# Shaping a minibinder against a Francisellaceae acetyltransferase

A tryptophan on a loop marks one end of this binding site, which continues across strands bearing leucines and glutamates. The target is an acetyltransferase family protein from Francisellaceae, and the binder is a helical miniprotein of 63 residues. Every structure and outcome here comes from computed models of the complex, with nothing measured.

Target sequence: MNLQTLSLSEIYYEDTLNLIRESNYDFSWSDKQIFETFKKKNNIAFGLFNNEELIGISFYLLALDEAELLYITLRKDFRNKGLAYYFLEDNIRSLTKKDIKSIFLEVDLTNLFAIKLYEKLHFKNISMRKNYYKYPNGKTSDALIYQLRIED

Starting binder: QTEEEEVRRAIARLIRRYRRLRLFNGDSAEIDEEAKEDFEELGEKYPDHKDEIQRHFEAFIAE

The predicted pose of the binder on its target:
């Protein structure tokens, strides 16, 4: 494996769509929302590459010196190998170089793997939104809000 | 923690909230009016920073 993390331009839009569709069938973002993520200057997309192949994507929204992780996924055959930790660590380094001082994210409290990952990366739970996620079967779940403060 | 840092973080939080809402729901007059109310409330809470807060709101609307 030869892993590299890069900022993505809109030329990767189709590869991103293909990766998302193969990785998370229940993904709620429209194609237009994904396209707008690439076009707006207050957004950043990162790609995780294995040799020349896109195997992971993350989206961030920026505001002043803060970022919010909106979405992250890896291709299914690259999951459970510690690559999400590696990819997020690279994302954090890149955002630090852009003078970001805090990164925020929201996660379903039932997503125990993601929660453990974020806590290992030193994100801290700062609040909760009750009944935030609504599912087709009528069930709801709470969102946990996490923050990583970046040291200078 | 200075008042300037508190104001900057509060502005950032409002901008993140409303940019996120625009991204997922599309532009709308309702989003802009809610943002206007929240930025006005923030300016009332930090009256020495009203001009800075107003400038950020105007930049957000112009996006």
């Amino acid at each position: 494996m030869n892993l590299q993390t890069l900022s993505l331009s809109e030329i990767y839009y189709e590869d991103t769509l293909n990766l998302i569709r193969e990785s998370n069938y229940d993904f709620s973002w429209s194609d237009k929302q994904i396209f707008e993520t690439f076009k707006k200057k207050n957004n950043i997309a990162f790609g995780l590459f294995n040799n020349e192949e896109l195997i992971g994507i993350s989206f961030y929204l920026l505001a002043l010196d803060e970022a919010e992780l909106l979405y992250i996924t890896l291709r299914k055959d690259f999951r459970n190998k510690g690559l999400a930790y590696y990819f997020l660590e690279d994302n954090i380094r890149s955002l630090t170089k852009k003078d970001i001082k805090s990164i925020f994210l929201e996660v379903d409290l039932t997503n125990l793997f993601a929660i453990k990952l974020y806590e290992k990366l030193h994100f801290k739970n700062i609040s909760m939104r009750k009944n935030y996620y609504k599912y087709p079967n009528g069930k709801t779940s709470d969102a946990l809000i996490y923050q990583l403060r970046i040291e200078d | 923690q200075t008042e300037e840092e508190e104001v900057r973080r509060a502005i950032a939080r409002l901008i993140r909230r409303y940019r996120r809402l625009r991204l997922f729901n599309g532009d709308s007059a309702e989003i802009d009016e809610e943002a206007k109310e929240d930025f006005e409330e923030l300016g009332e809470k930090y009256p020495d920073h009203k001009d800075e807060i107003q400038r950020h709101f105007e930049a957000f609307i112009a996006e």

The binder's first helix makes most of the contacts. Its Arg8, Arg16 and Arg20 form salt bridges, its Ile11, Ala12 and Ile15 lie around target Ala63 and Leu64, and its Leu23 and Phe24 meet target Trp29. Each step makes replacements in the parent sequence, the best design so far.

## 1. Arg13 to Lys and Arg16 to Tyr

What happens when Arg13 to Lys and Arg16 to Tyr enter the first helix together?

Prediction: The design ranks far lower and is set aside. Arg13 only grazes target Glu66, but Arg16 forms salt bridges with target Glu66 and Glu68 and rests against Leu61, Ala63 and Phe104. The variant cannot be placed reliably. Position 16 is the likelier cause, though this pair cannot establish that.

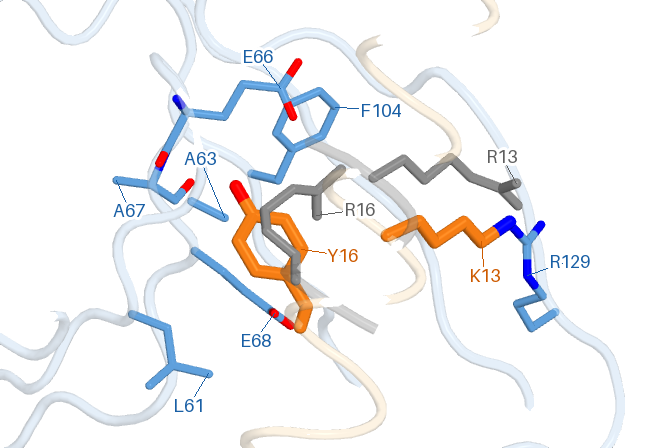
Arg13 to Lys and Arg16 to Tyr, with old side chains gray, new ones orange, and target residues including Glu66, Glu68 and Phe104 blue. Dashes in these pictures mark polar contacts in a single prediction; the text goes by what most predictions agree on, which may be fewer bonds.

## 2. Arg19 to Ile and Arg20 to Tyr

Further along that helix, how do Arg19 to Ile and Arg20 to Tyr fare?

Prediction: They underperform in silico, so the parent sequence stays. Ile19 retains arginine's contacts with target Asn42 and Leu61 but cannot hydrogen-bond to the Leu62 backbone. Tyr20 trades salt bridges with target Glu68 and Glu106 for packing against Leu61 and Leu70. Nonpolar contact apparently fails to repay the lost polar bonds.

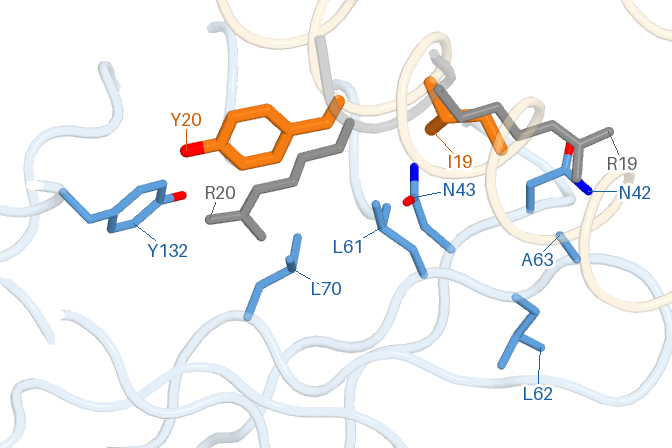
Arg19 to Ile and Arg20 to Tyr near target Asn42, Leu61, Leu62 and Leu70.

## 3. Ile11 to Val and Arg20 to Lys

What follows from shortening two first-helix side chains, Ile11 to Val and Arg20 to Lys?

Prediction: Modelled binding is improved, and both replacements join the parent sequence. Val11 meets target Leu64 as isoleucine does. Lys20 keeps the salt bridges to target Glu68 and Glu106 and adds packing against Glu68 and Leu70. Lysine may fit this acidic patch more snugly, but neither replacement can be credited alone.

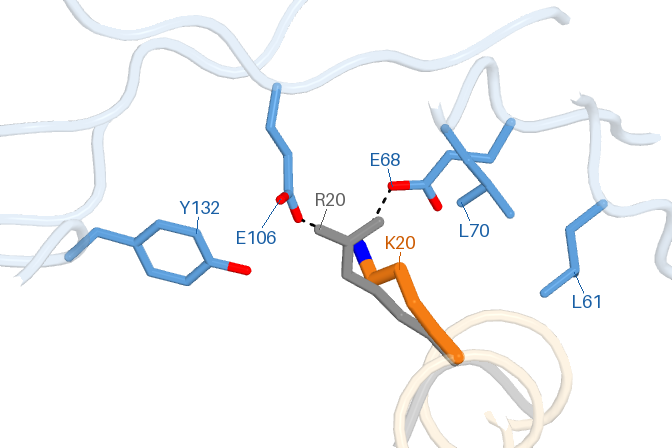
Arg20 to Lys beside target Glu68, Leu70 and Glu106.

## 4. Arg13 to Tyr

Does Arg13 to Tyr, an aromatic replacement in the first helix, shift the ranking?

Prediction: The design ranks about the same, and Arg13 stays. Arginine merely brushes target Glu66, and tyrosine makes equally faint contact with Glu66 and Arg129. The position seems peripheral to the interface.

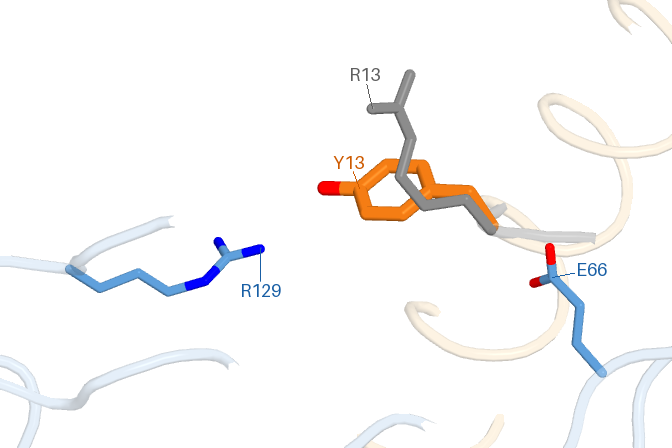
Arg13 to Tyr with target Glu66 and Arg129.

## 5. Arg8 to Asn and Ala12 to Tyr

How does the first helix respond to Arg8 to Asn with Ala12 to Tyr?

Prediction: By the model, this variant is far less likely to bind, and it is dropped. Asn8 loses arginine's contact with target Asp65. Tyr12 lies against target Ala63 and Leu64, whereas alanine meets Leu64 and Glu66. Binder Val11, Ile15 and Arg16 all lose packing, although binder Arg9 and Arg13 gain salt bridges. The bulky ring may be displacing the helix.

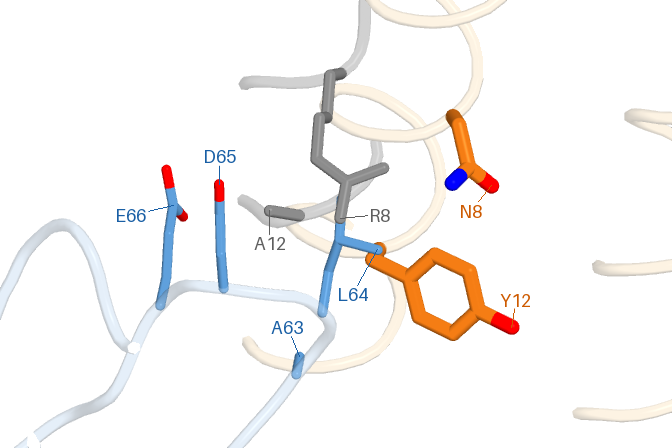
Arg8 to Asn and Ala12 to Tyr along target Ala63 through Glu66.

## 6. Arg19 to Lys and Glu63 to Gln

What comes of pairing Arg19 to Lys with Glu63 to Gln at the binder's tail?

Prediction: The pair ranks lower and is not kept. Lys19 preserves arginine's contact with target Leu61 and its bond to the Leu62 backbone, adding hydrogen bonds to Asn43 and the Asn42 backbone. Either tail residue only skims target Asn42. Binder Arg16 loses contact with target Ala63, but the contacts do not clearly explain the decline.

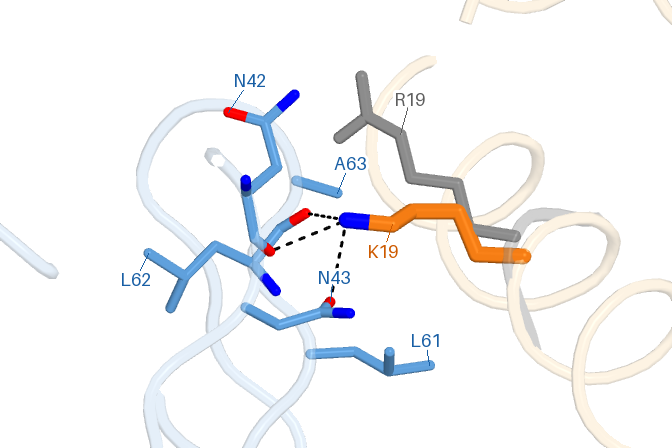
Arg19 to Lys among target Asn42, Asn43, Leu61 and Leu62.

## 7. Ile15 to Leu

What does Ile15 to Leu, an exchange of isomers in the first helix, do?

Prediction: It outperforms the parent sequence in silico and is carried forward. Isoleucine rests on target Ala63, while leucine reaches target Leu64, joining binder Val11, Ala12 and His56 around that side chain. Leucine branches farther from the backbone and generally suits helices better, and either property could contribute.

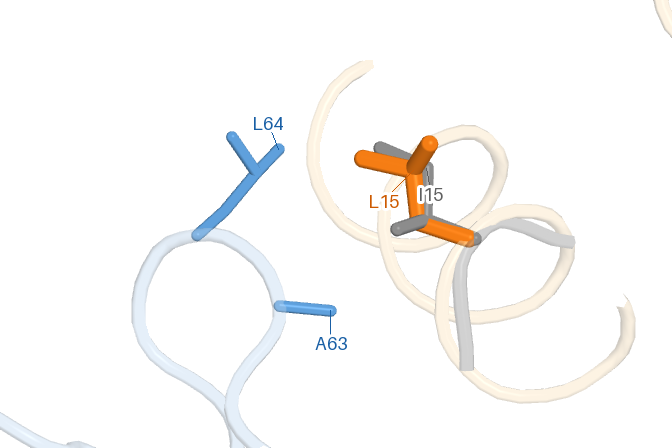
Ile15 to Leu beside target Ala63 and Leu64.

## 8. Ala12 to Arg

How does Ala12 to Arg, another positive charge on the first helix, perform?

Prediction: Computed binding is greatly reduced, so Ala12 remains. Alanine's methyl group sits against target Leu64 and Glu66, and with arginine no dependable binding arrangement emerges. Despite the acidic neighbors, there is probably too little room for a long side chain.

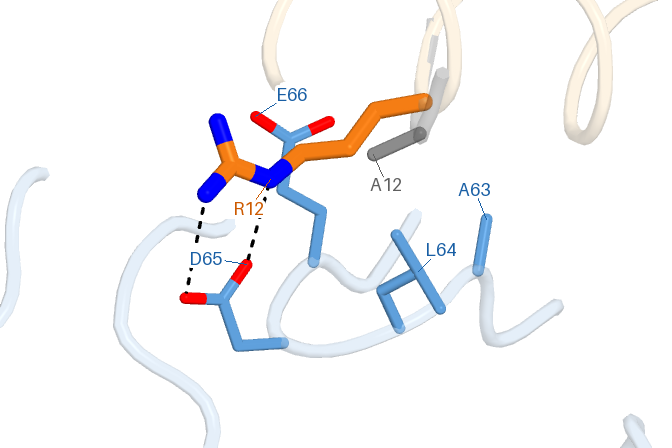
Ala12 to Arg facing target Leu64, Asp65 and Glu66.

## 9. Ala12 to Val and Arg16 to Tyr

What about Ala12 to Val and Arg16 to Tyr, one helical turn apart?

Prediction: This design ranks far lower and is discarded. In the parent sequence, Ala12 and Arg16 both touch target Glu66, the arginine through a salt bridge. The variant's position on the target is too uncertain to assign contacts. Crowding and lost charge are both plausible, and valine's own effect is unresolved.

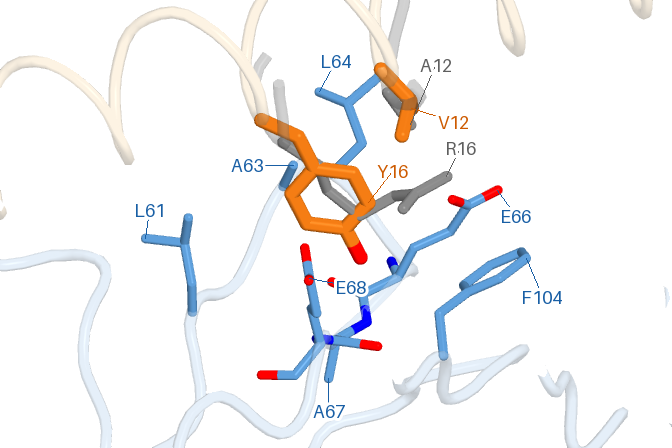
Ala12 to Val and Arg16 to Tyr near target Leu64, Glu66, Glu68 and Phe104.

## 10. Leu15 to Phe and Phe24 to Trp

Where do two larger first-helix side chains, Leu15 to Phe and Phe24 to Trp, leave the design?

Prediction: It is less likely to bind, by the model, and the parent sequence stands. Phe15 still meets target Leu64, but binder His56, in the third helix, no longer does. Trp24 keeps the backbone hydrogen bond to target Gln33 yet loses phenylalanine's packing with Trp29. Extra bulk seems to disturb the fit at one or both sites.

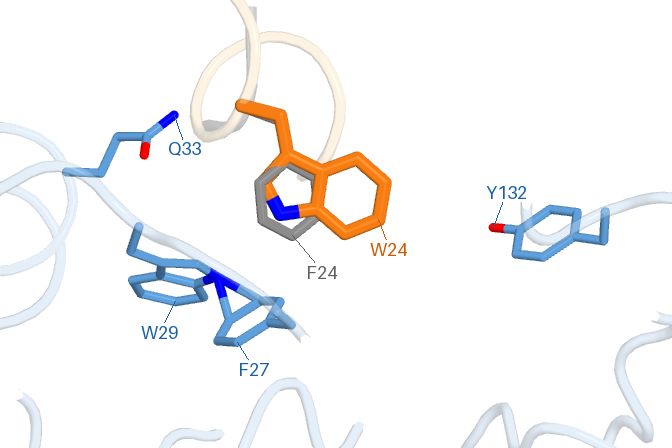
Phe24 to Trp with target Phe27, Trp29, Gln33 and Tyr132.

## 11. Arg16 to Tyr

What does Arg16 to Tyr do by itself?

Prediction: It underperforms severely in silico and is not adopted. Arginine pairs with target Glu66 and Glu68 and lies against Leu61 and Phe104, while the tyrosine variant yields no trustworthy complex. A rigid, neutral ring appears ill suited here. This replacement alone could account for steps 1 and 9.

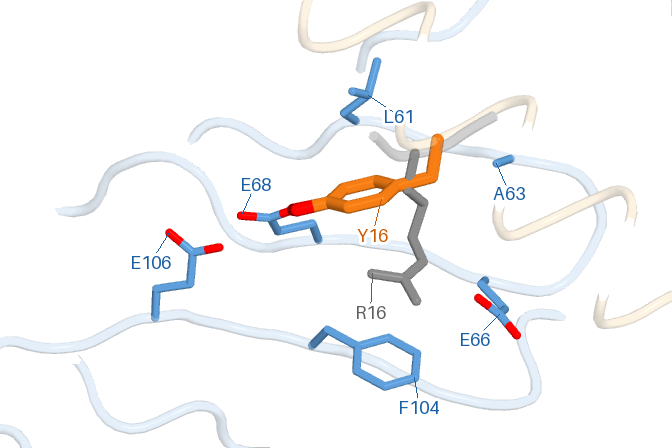
Arg16 to Tyr amid target Leu61, Glu66, Glu68 and Phe104.

## 12. Lys20 to Val

One turn onward, what is the effect of Lys20 to Val?

Prediction: Expected binding is sharply reduced, and Lys20 is retained. Lysine reaches target Glu68, Leu70 and Glu106, though it also sits near positively charged Arg129. With valine, the model cannot settle on a placement. Losing the salt bridges and reach presumably outweighs any relief from repulsion.

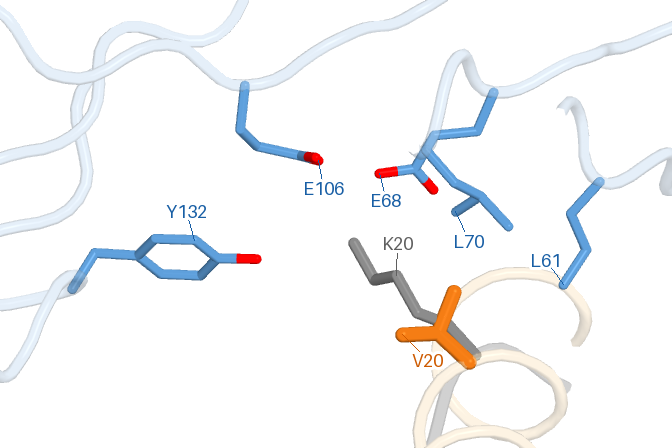
Lys20 to Val near target Glu68, Leu70 and Glu106.

## 13. Phe24 to Ile and Glu63 to Ser

How do Phe24 to Ile, late in the first helix, and Glu63 to Ser, in the tail, compare with the parent sequence?

Prediction: They rank lower, and neither is kept. Like phenylalanine, Ile24 touches target Trp29 and bonds through its backbone to Gln33. Ser63 loses glutamate's faint contact with target Asn42. An aromatic ring may partner tryptophan better, but such similar contacts leave the cause open.

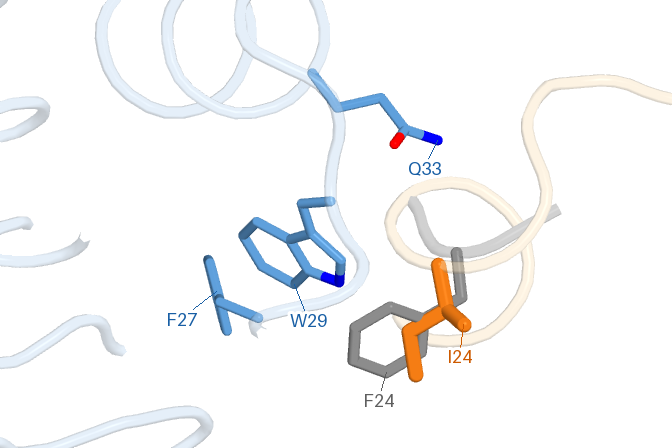
Phe24 to Ile beside target Phe27, Trp29 and Gln33.

## 14. Arg8 to Phe

Early in the first helix, what does Arg8 to Phe bring?

Prediction: Modelled binding is reduced, so Arg8 stays. In the present parent sequence, arginine leans on target Asp65. Phenylalanine touches both Asp65 and Leu64, and binder Arg9 gains salt bridges to target Asp65 and Glu66. However, binder His56 loses target Leu64, suggesting that the ring disrupts existing packing.

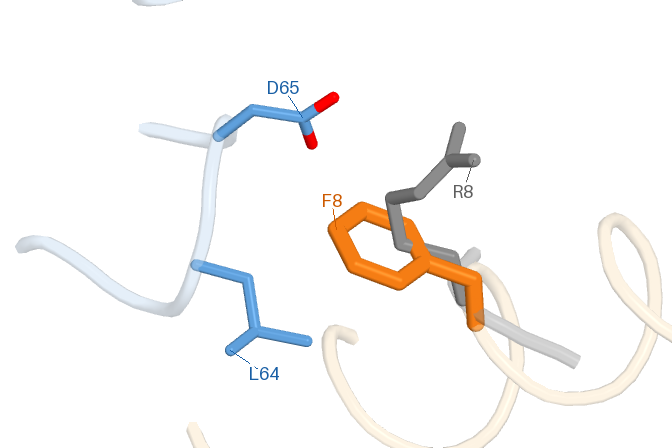
Arg8 to Phe next to target Leu64 and Asp65.

## 15. Arg16 to Ala

What if Arg16 to Ala trims that side chain to a methyl group?

Prediction: The variant underperforms in silico and is passed over. Alanine gives up the salt bridges to target Glu66 and Glu68 and the contact with Phe104, and scarcely reaches Leu61 and Ala63. Binder Ala12 gains contact with target Ala63. The setback is smaller than with tyrosine, which suggests that tyrosine adds a poor fit to the lost charge.

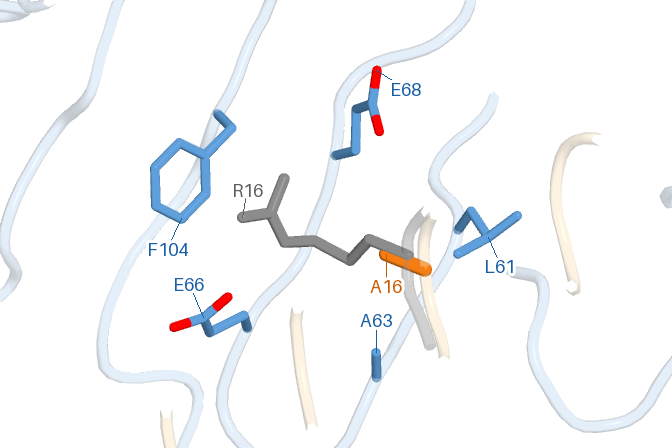
Arg16 to Ala with target Leu61, Ala63, Glu66, Glu68 and Phe104.

## 16. Arg8 to Pro and Ala12 to Gly

What results from placing Arg8 to Pro and Ala12 to Gly in the first helix?

Prediction: The model finds binding far less likely, and the parent sequence is unchanged. Pro8 loses arginine's contact with target Asp65, and Gly12 only grazes target Leu64 and Glu66, where alanine packs. Binder Leu23 gains contact with target Gln33. Both proline and glycine tend to destabilize helices, which may compound the lost packing.

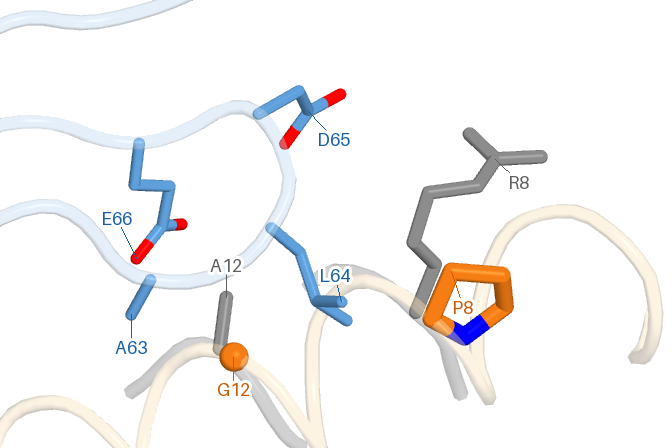
Arg8 to Pro and Ala12 to Gly along target Ala63 through Glu66.

## What this target wants from a binder

The best design carries Ile11 to Val, Ile15 to Leu and Arg20 to Lys. It ranks far higher than the start, and its interface is predicted with confidence.

Final binder: QTEEEEVRRAVARLLRRYRKLRLFNGDSAEIDEEAKEDFEELGEKYPDHKDEIQRHFEAFIAE

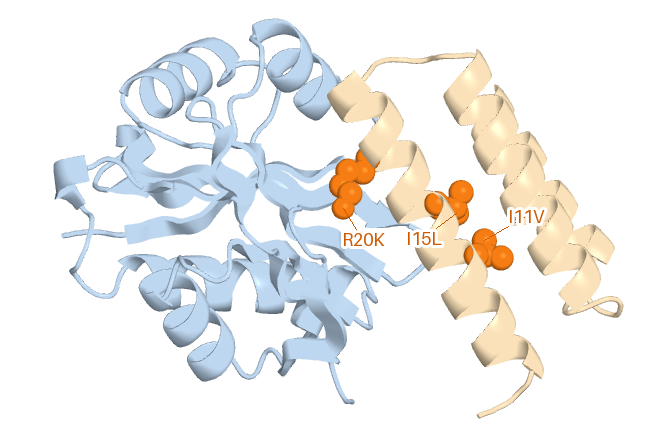
The final complex, with the target pale blue, the binder pale orange and side chains that differ from the start as orange spheres.

The predictions favor a helix that presents long, positive side chains to the target's acidic strands. Binder Arg16 pairs with target Glu66 and Glu68, and binder Lys20 with target Glu68 and Glu106. Each also packs against nonpolar neighbors, so both charge and shape appear to matter.

Around target Leu64, they favor moderate aliphatic side chains at binder positions 11 and 15, a small alanine at 12, and room for binder His56. Arginine is preferred to phenylalanine at binder position 8, while position 13 tolerates tyrosine. Farther along, binder Arg19 bonds to the target backbone, and binder Leu23 and Phe24 cover target Trp29, although the case for Arg19 and Phe24 rests on paired replacements and Leu23 is untested.

The modelled results argue against neutral residues at binder positions 16 and 20, bulk at 12, larger rings at 15 and 24 together, and the combination of proline and glycine within the binding helix.